Interviewer: An arginine sits in a glycine-flanked loop of our target, 5-carboxymethyl-2-hydroxymuconate isomerase from Gammaproteobacteria. How does our 63-residue minibinder meet it?

The target is: MPHFIMEYSANLEDDLDIPGLFEKLNETAIGTGVFPIGGIRTRAVRCDHFRIGEGDPDNTFVHLTAKVGSGREPEVLKAACDKIFETFTQCLQPTFDKRWMSIGFEMIELHPERNYRMNNIHKKLAEKK

The starting binder is: SMNAKVDAALKNPDLRKVYEDYFLISPVPGAYSKDEIRDLVAEARERGLERELRDYIGDRFFN

Modelled complex:
Amino acid sequence: MPHFIMEYSANLEDDLDIPGLFEKLNETAIGTGVFPIGGIRTRAVRCDHFRIGEGDPDNTFVHLTAKVGSGREPEVLKAACDKIFETFTQCLQPTFDKRWMSIGFEMIELHPERNYRMNNIHKKLAEKK
Amino acid sequence: SMNAKVDAALKNPDLRKVYEDYFLISPVPGAYSKDEIRDLVAEARERGLERELRDYIGDRFFN
């Protein structure tokens, strides 16, 4: 059930292939074996107002947050994080080579009880199989 | 641990098939969230495998 939420500074709008990046991120998440496809929800948030470092308007950032269901073993989560961040930085490398850019990634386990869900996408995909 | 119990349960071929049919992925030891365990319980119940799953993971998810 991961939420992948990518915040980025608006001055990157013309540099990023967001649909292509999300396709590769989701493929990597599935490939870890940790995140079944029917639970993945990946999206971006453009930040129109930002200040980075010394305040140069040409400074950029991208930050990915993964919000995941609780209960998985720490070693499993760490291995998944390493693969996700590897894909994330590989996709962003061409932009990173051209711009002043901060890239970050964090995985957060949601509360074990105060996490509510109603999702029929797993069942949709299982029925099409 | 609960993940260890789920790992043991998924050595049963019938329960493993429920998991793989619903999640479209092979199970990985230690990779089960509480939400996925709840979904597995619901699917096992629909397929008549509730007792088989309950024998491995106990009563916690069967209220």

Designer: That is the target's R72, which forms a salt bridge with binder E36 and a hydrogen bond with the backbone of binder A31. Every structure and outcome here is predicted, with no binding measured.

Interviewer: Does changing the binder's N to Q at position 3, K to N at 34 and E to K at 46 improve binding?

Designer: Yes, predicted binding improves, making this the running best. In the first helix, Q3 keeps the hydrogen bond to target G71 and also reaches E73. In the third, N34 gives up packing against target P112 but adds a second hydrogen bond to S70, while binder R38 now bonds to P112's backbone. Position 46 has no lasting contact either way. No single mutation can take the credit.

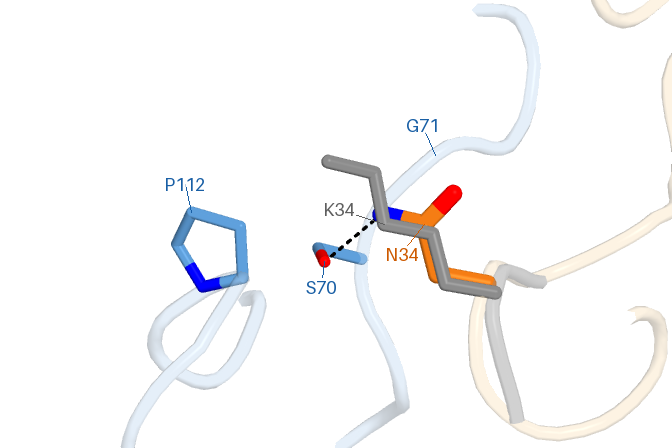
K to N at position 34, old side chain gray and new orange, with target S70, G71 and P112 in blue. Only one of the repeated predictions is pictured each time, with dashes for its possible hydrogen bonds; the discussion ignores those that don't recur across predictions.

Interviewer: Would E to P at position 20 compromise the hold?

Designer: Yes, severely, in the prediction. E20 only grazes target K129, yet the variant has no reliable placement. Proline probably disrupts the binder's second helix.

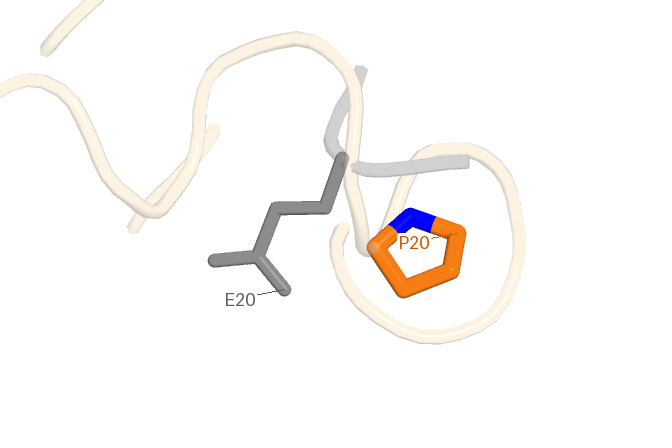
E to P at position 20, overlaid on the earlier pose.

Interviewer: Is S to T at position 26 with Y to T at 32 a downgrade?

Designer: No, a predicted upgrade, and both carry forward. These loop positions stay marginal, with 26 brushing target G33, and 32 brushing R72 but no longer G71. Binder Q3 gains packing against target G71, while binder I25 loses P36. These contacts don't clearly explain the gain.

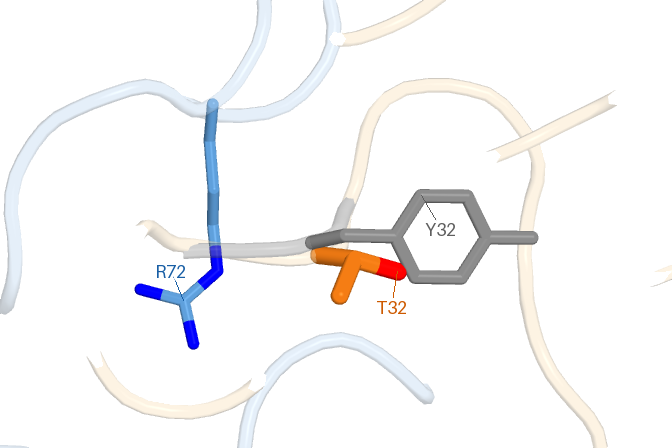
Y to T at position 32, beside target R72.

Interviewer: Does A to V at position 31 improve on the running best?

Designer: No, predicted binding declines sharply. Valine keeps this loop position's contacts with target V34 and R72 and adds V76, but binder Q3 loses target G71 and binder L24 loses A126. The extra bulk may push the binder out of position.

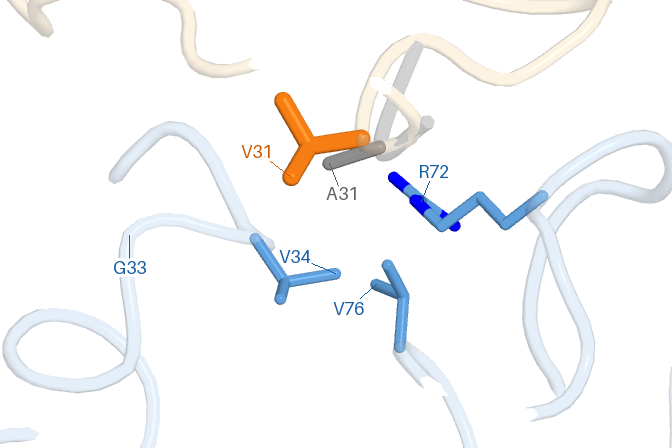
A to V at position 31, among target G33, V34, R72 and V76.

Interviewer: Would A to D at position 31, N to S at 34 and R to N at 38 loosen the hold?

Designer: Yes, the modelled hold is far weaker, with no dependable pose. Aspartate brings charge beside the target's nonpolar V34, and asparagine cannot replace R38's salt bridge to target E113. Either could matter, as could altering N34's bond to target S70.

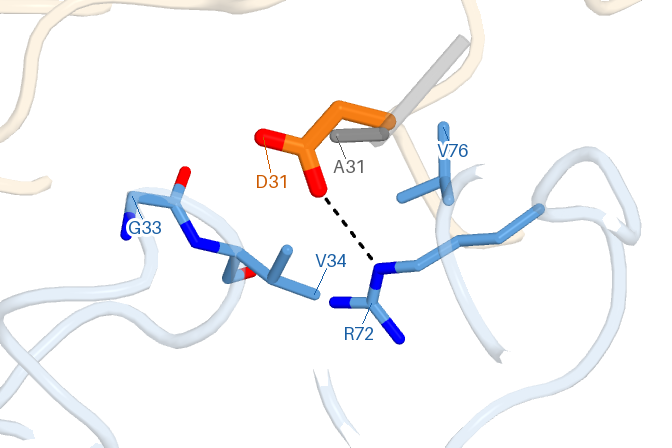
A to D at position 31, with target V34, R72 and V76.

Interviewer: Should Y to F at position 22 count as a downgrade?

Designer: No, it is predicted to be a lateral move, so tyrosine stays. Either ring rests against target H122 from the second helix, suggesting the hydroxyl adds little.

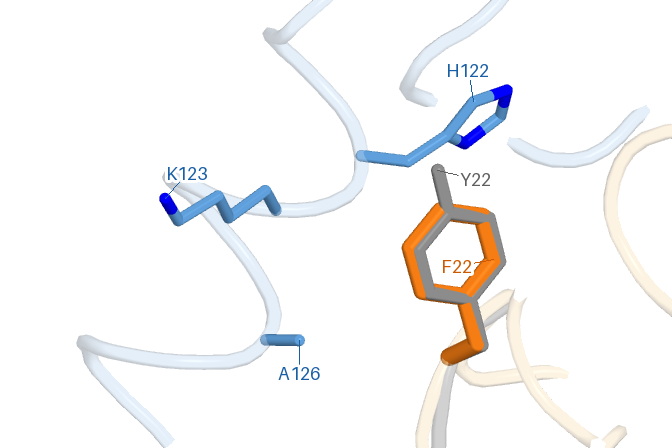
Y to F at position 22, near target H122, K123 and A126.

Interviewer: Does binding improve with E to R at position 20 and G to F at 30?

Designer: No, computed binding falls steeply, and the placement becomes uncertain. Binder G30 makes a backbone-to-backbone hydrogen bond with target E73. That loop may need glycine's small size and flexibility, though the mutation at the peripheral E20 could contribute.

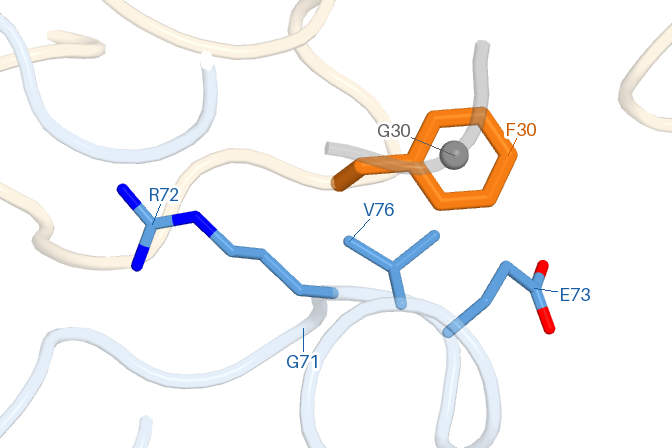
G to F at position 30, overlaid on the earlier pose by target G71, R72, E73 and V76.

Interviewer: Would Q to I at position 3 and D to Y at 21 compromise the grip?

Designer: Yes, the predicted loss is large, leaving no trustworthy pose. Isoleucine's side chain cannot reproduce Q3's hydrogen bond to target G71. D21 only skims target A126 and K129, but a bulky replacement may also hurt.

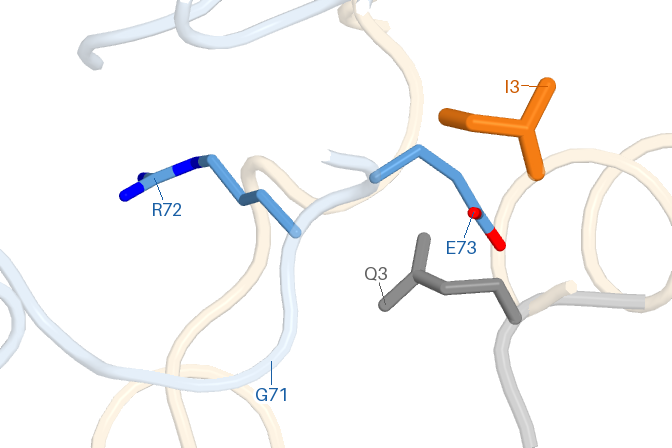
Q to I at position 3, superimposed on the earlier pose near target G71, R72 and E73.

Interviewer: Is A to S at position 31 a downgrade?

Designer: Yes, a predicted downgrade. The contacts with target V34 and R72 persist, and binder I25 even regains target P36, so contacts alone don't explain it. A hydroxyl may be poorly suited to this nonpolar spot.

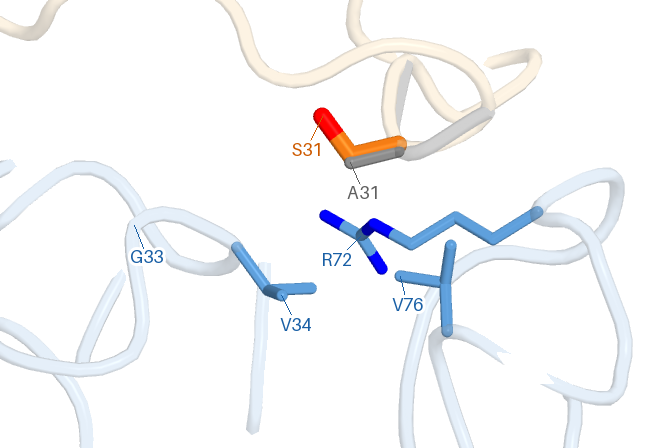
A to S at position 31, with target G33, V34, R72 and V76.

Interviewer: Do E to K at position 20, P to K at 29 and D to S at 35 improve binding?

Designer: No, predicted binding declines. Serine keeps D35's hydrogen bonds to target N115 and R117 but loses the salt bridge to R117, a plausible but unisolated cause. Position 20 loses its faint touch on target K129, while 29 still brushes V76.

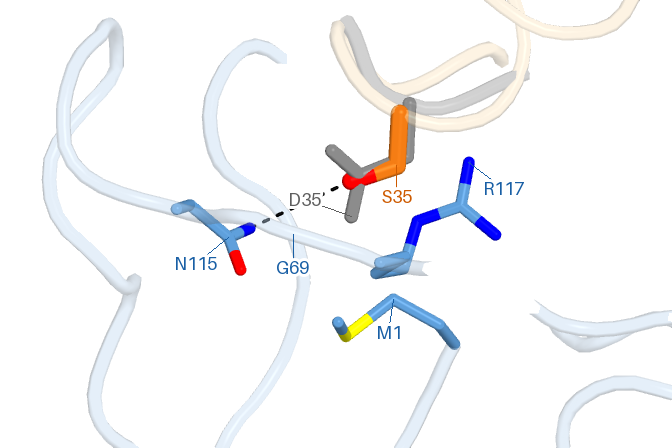
D to S at position 35, with target M1, G69, N115 and R117.

Interviewer: Would Y to F at position 22 with F to M at 23 weaken the hold?

Designer: Yes, the expected hold is much weaker. F23 spans target P36 and H122, whereas methionine reaches only P36, and binder L24 loses target A126. Since the mutation at 22 is about neutral alone, losing the ring at 23 is the likelier cause.

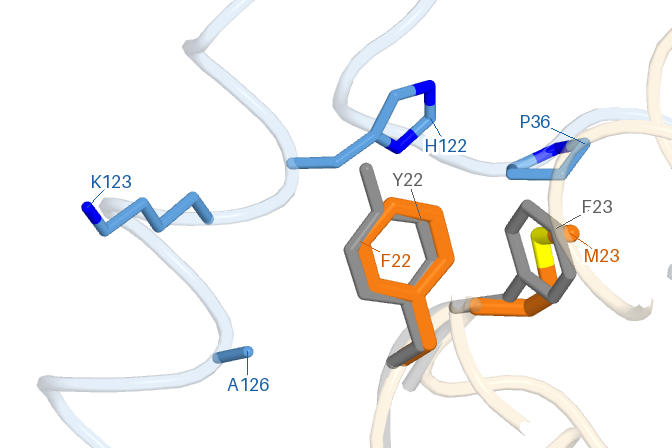
Y to F at position 22 and F to M at 23, with target P36, H122, K123 and A126.

Interviewer: Are I to Y at position 25, A to N at 31 and R to Y at 38 a downgrade together?

Designer: Yes, a large predicted downgrade, with no convincing placement. Larger residues may crowd target G33 from position 25 and V34 from 31, and tyrosine lacks R38's charge for target E113. Their effects can't be separated.

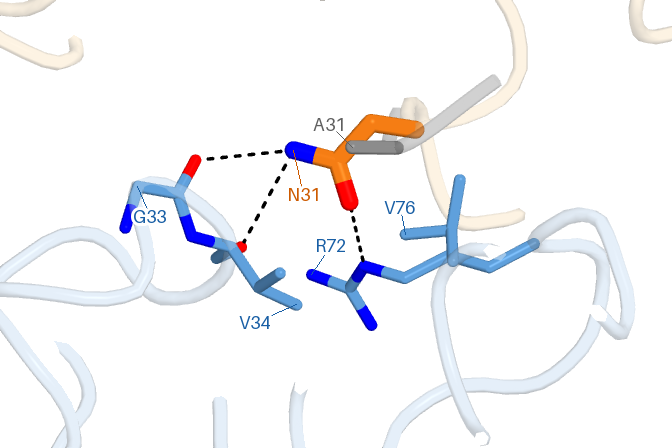
A to N at position 31, beside target G33, V34, R72 and V76.

Interviewer: Does I to Q at position 25 improve binding?

Designer: Yes, predicted binding improves, and this becomes the running best. Isoleucine simply leans on target G33. Glutamine keeps that contact, hydrogen bonds to G33's backbone and packs against P36. Its amide probably satisfies a backbone group that isoleucine cannot.

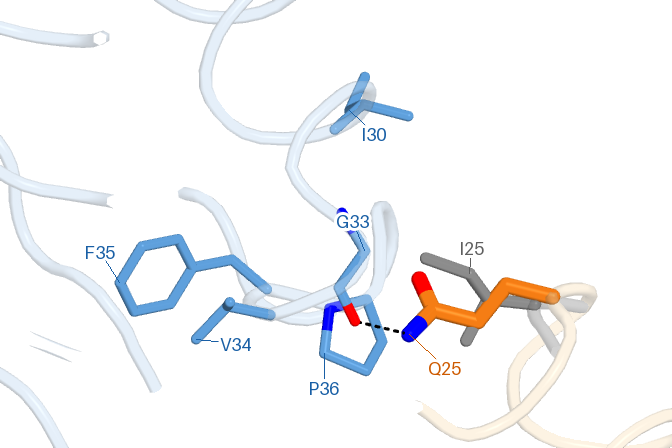
I to Q at position 25, with target I30, G33, V34, F35 and P36.

Interviewer: Would F to V at position 23 and R to H at 60 compromise the hold?

Designer: Yes, the computed hold suffers greatly, and no clear pose emerges. Valine is probably too short to span target P36 and H122, and the mostly neutral histidine is unlikely to keep R60's salt bridge with target E113.

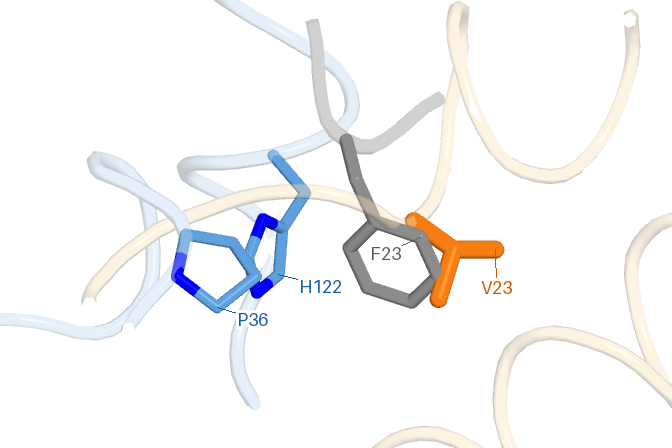
F to V at position 23, overlaid on the earlier pose with target P36 and H122.

Interviewer: Is combining L to V at position 24, E to K at 36 and R to Q at 38 a downgrade?

Designer: Yes, a major one in the prediction, without a reliable pose. Lysine may repel target R72, which E36 pairs with. Glutamine removes a charge facing target E113, and valine may miss L24's contacts with target L125 and A126.

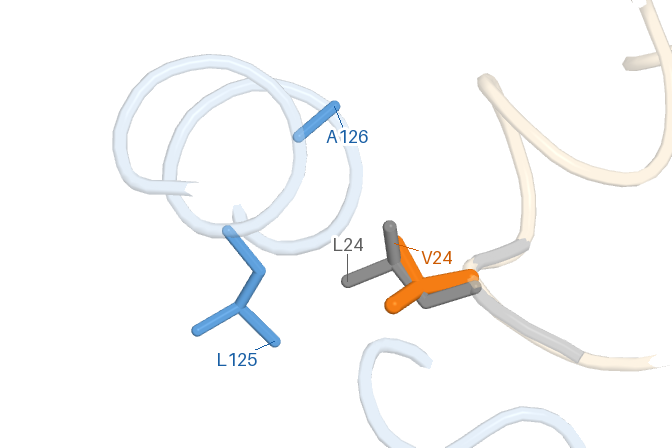
L to V at position 24, superimposed on the earlier pose by target L125 and A126.

Interviewer: Do Y to V at position 19, F to N at 23 and G to N at 30 improve binding?

Designer: No, modelled binding drops heavily, and the pose is unresolved. Y19 only grazes target P36, so I suspect losing F23's ring or disturbing G30's backbone bond to target E73, though neither is isolated.

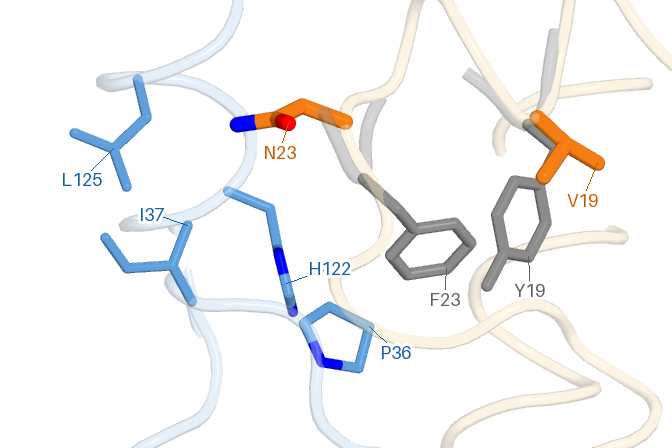
F to N at position 23 and Y to V at 19, on the earlier pose with target P36, I37, H122 and L125.

Interviewer: Would Y to P at position 22, A to S at 31 and E to Q at 36 loosen the grip?

Designer: Yes, the predicted grip is far weaker. Proline hardly reaches target H122 and may distort its helix, while serine loses the packing against target V34. Glutamine loses target P36 and makes only a hydrogen bond to R72 in place of the salt bridge. Binder Q25's packing against target G33 and R38's bridge to E113 also disappear.

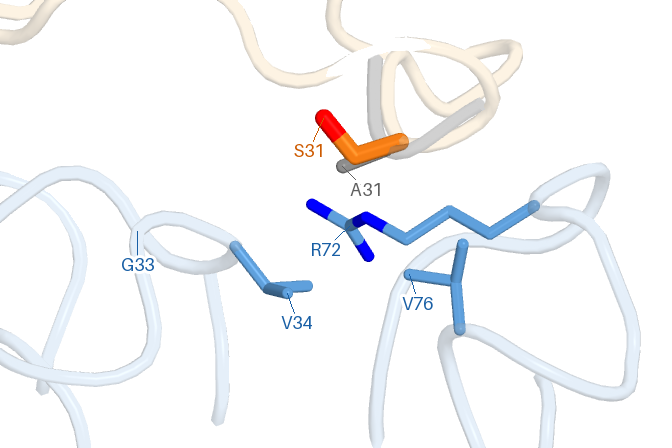
A to S at position 31, near target G33, V34, R72 and V76.

Interviewer: Which design comes out best overall?

Designer: The one carrying Q3, Q25, T26, T32, N34 and K46. It is predicted to be far better than the start, with a confidently modelled interface.

Its sequence is: SMQAKVDAALKNPDLRKVYEDYFLQTPVPGATSNDEIRDLVAEARKRGLERELRDYIGDRFFN

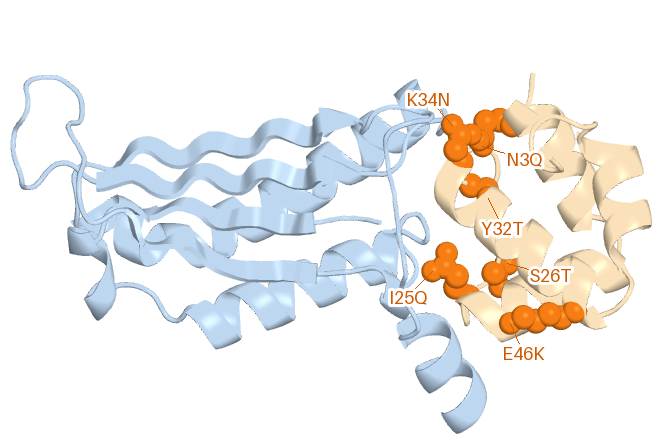
The final complex, target pale blue and binder pale orange, with side chains that differ from the start as orange spheres.

Interviewer: What does this target want from a binder?

Designer: The predictions favor hydrogen bonds to its loops. Glutamine at binder position 25, meeting target G33, is the clearest case. Binder Q3 and N34 bond to target G71 and S70, although their benefit appears only within a group of mutations.

They also favor close nonpolar packing, with alanine at binder position 31 against target V34, phenylalanine at 23 across P36 and H122, and either tyrosine or phenylalanine at 22. On less direct evidence, they favor keeping binder L24 and G30 and matching charges, with acidic D35 and D39 facing target R117, E36 facing R72, and arginines at 38 and 60 facing E113.

They argue against proline in the second helix, giving up those salt bridges or the ring at 23, and anything bulkier or more polar than alanine at 31, even when it adds a contact.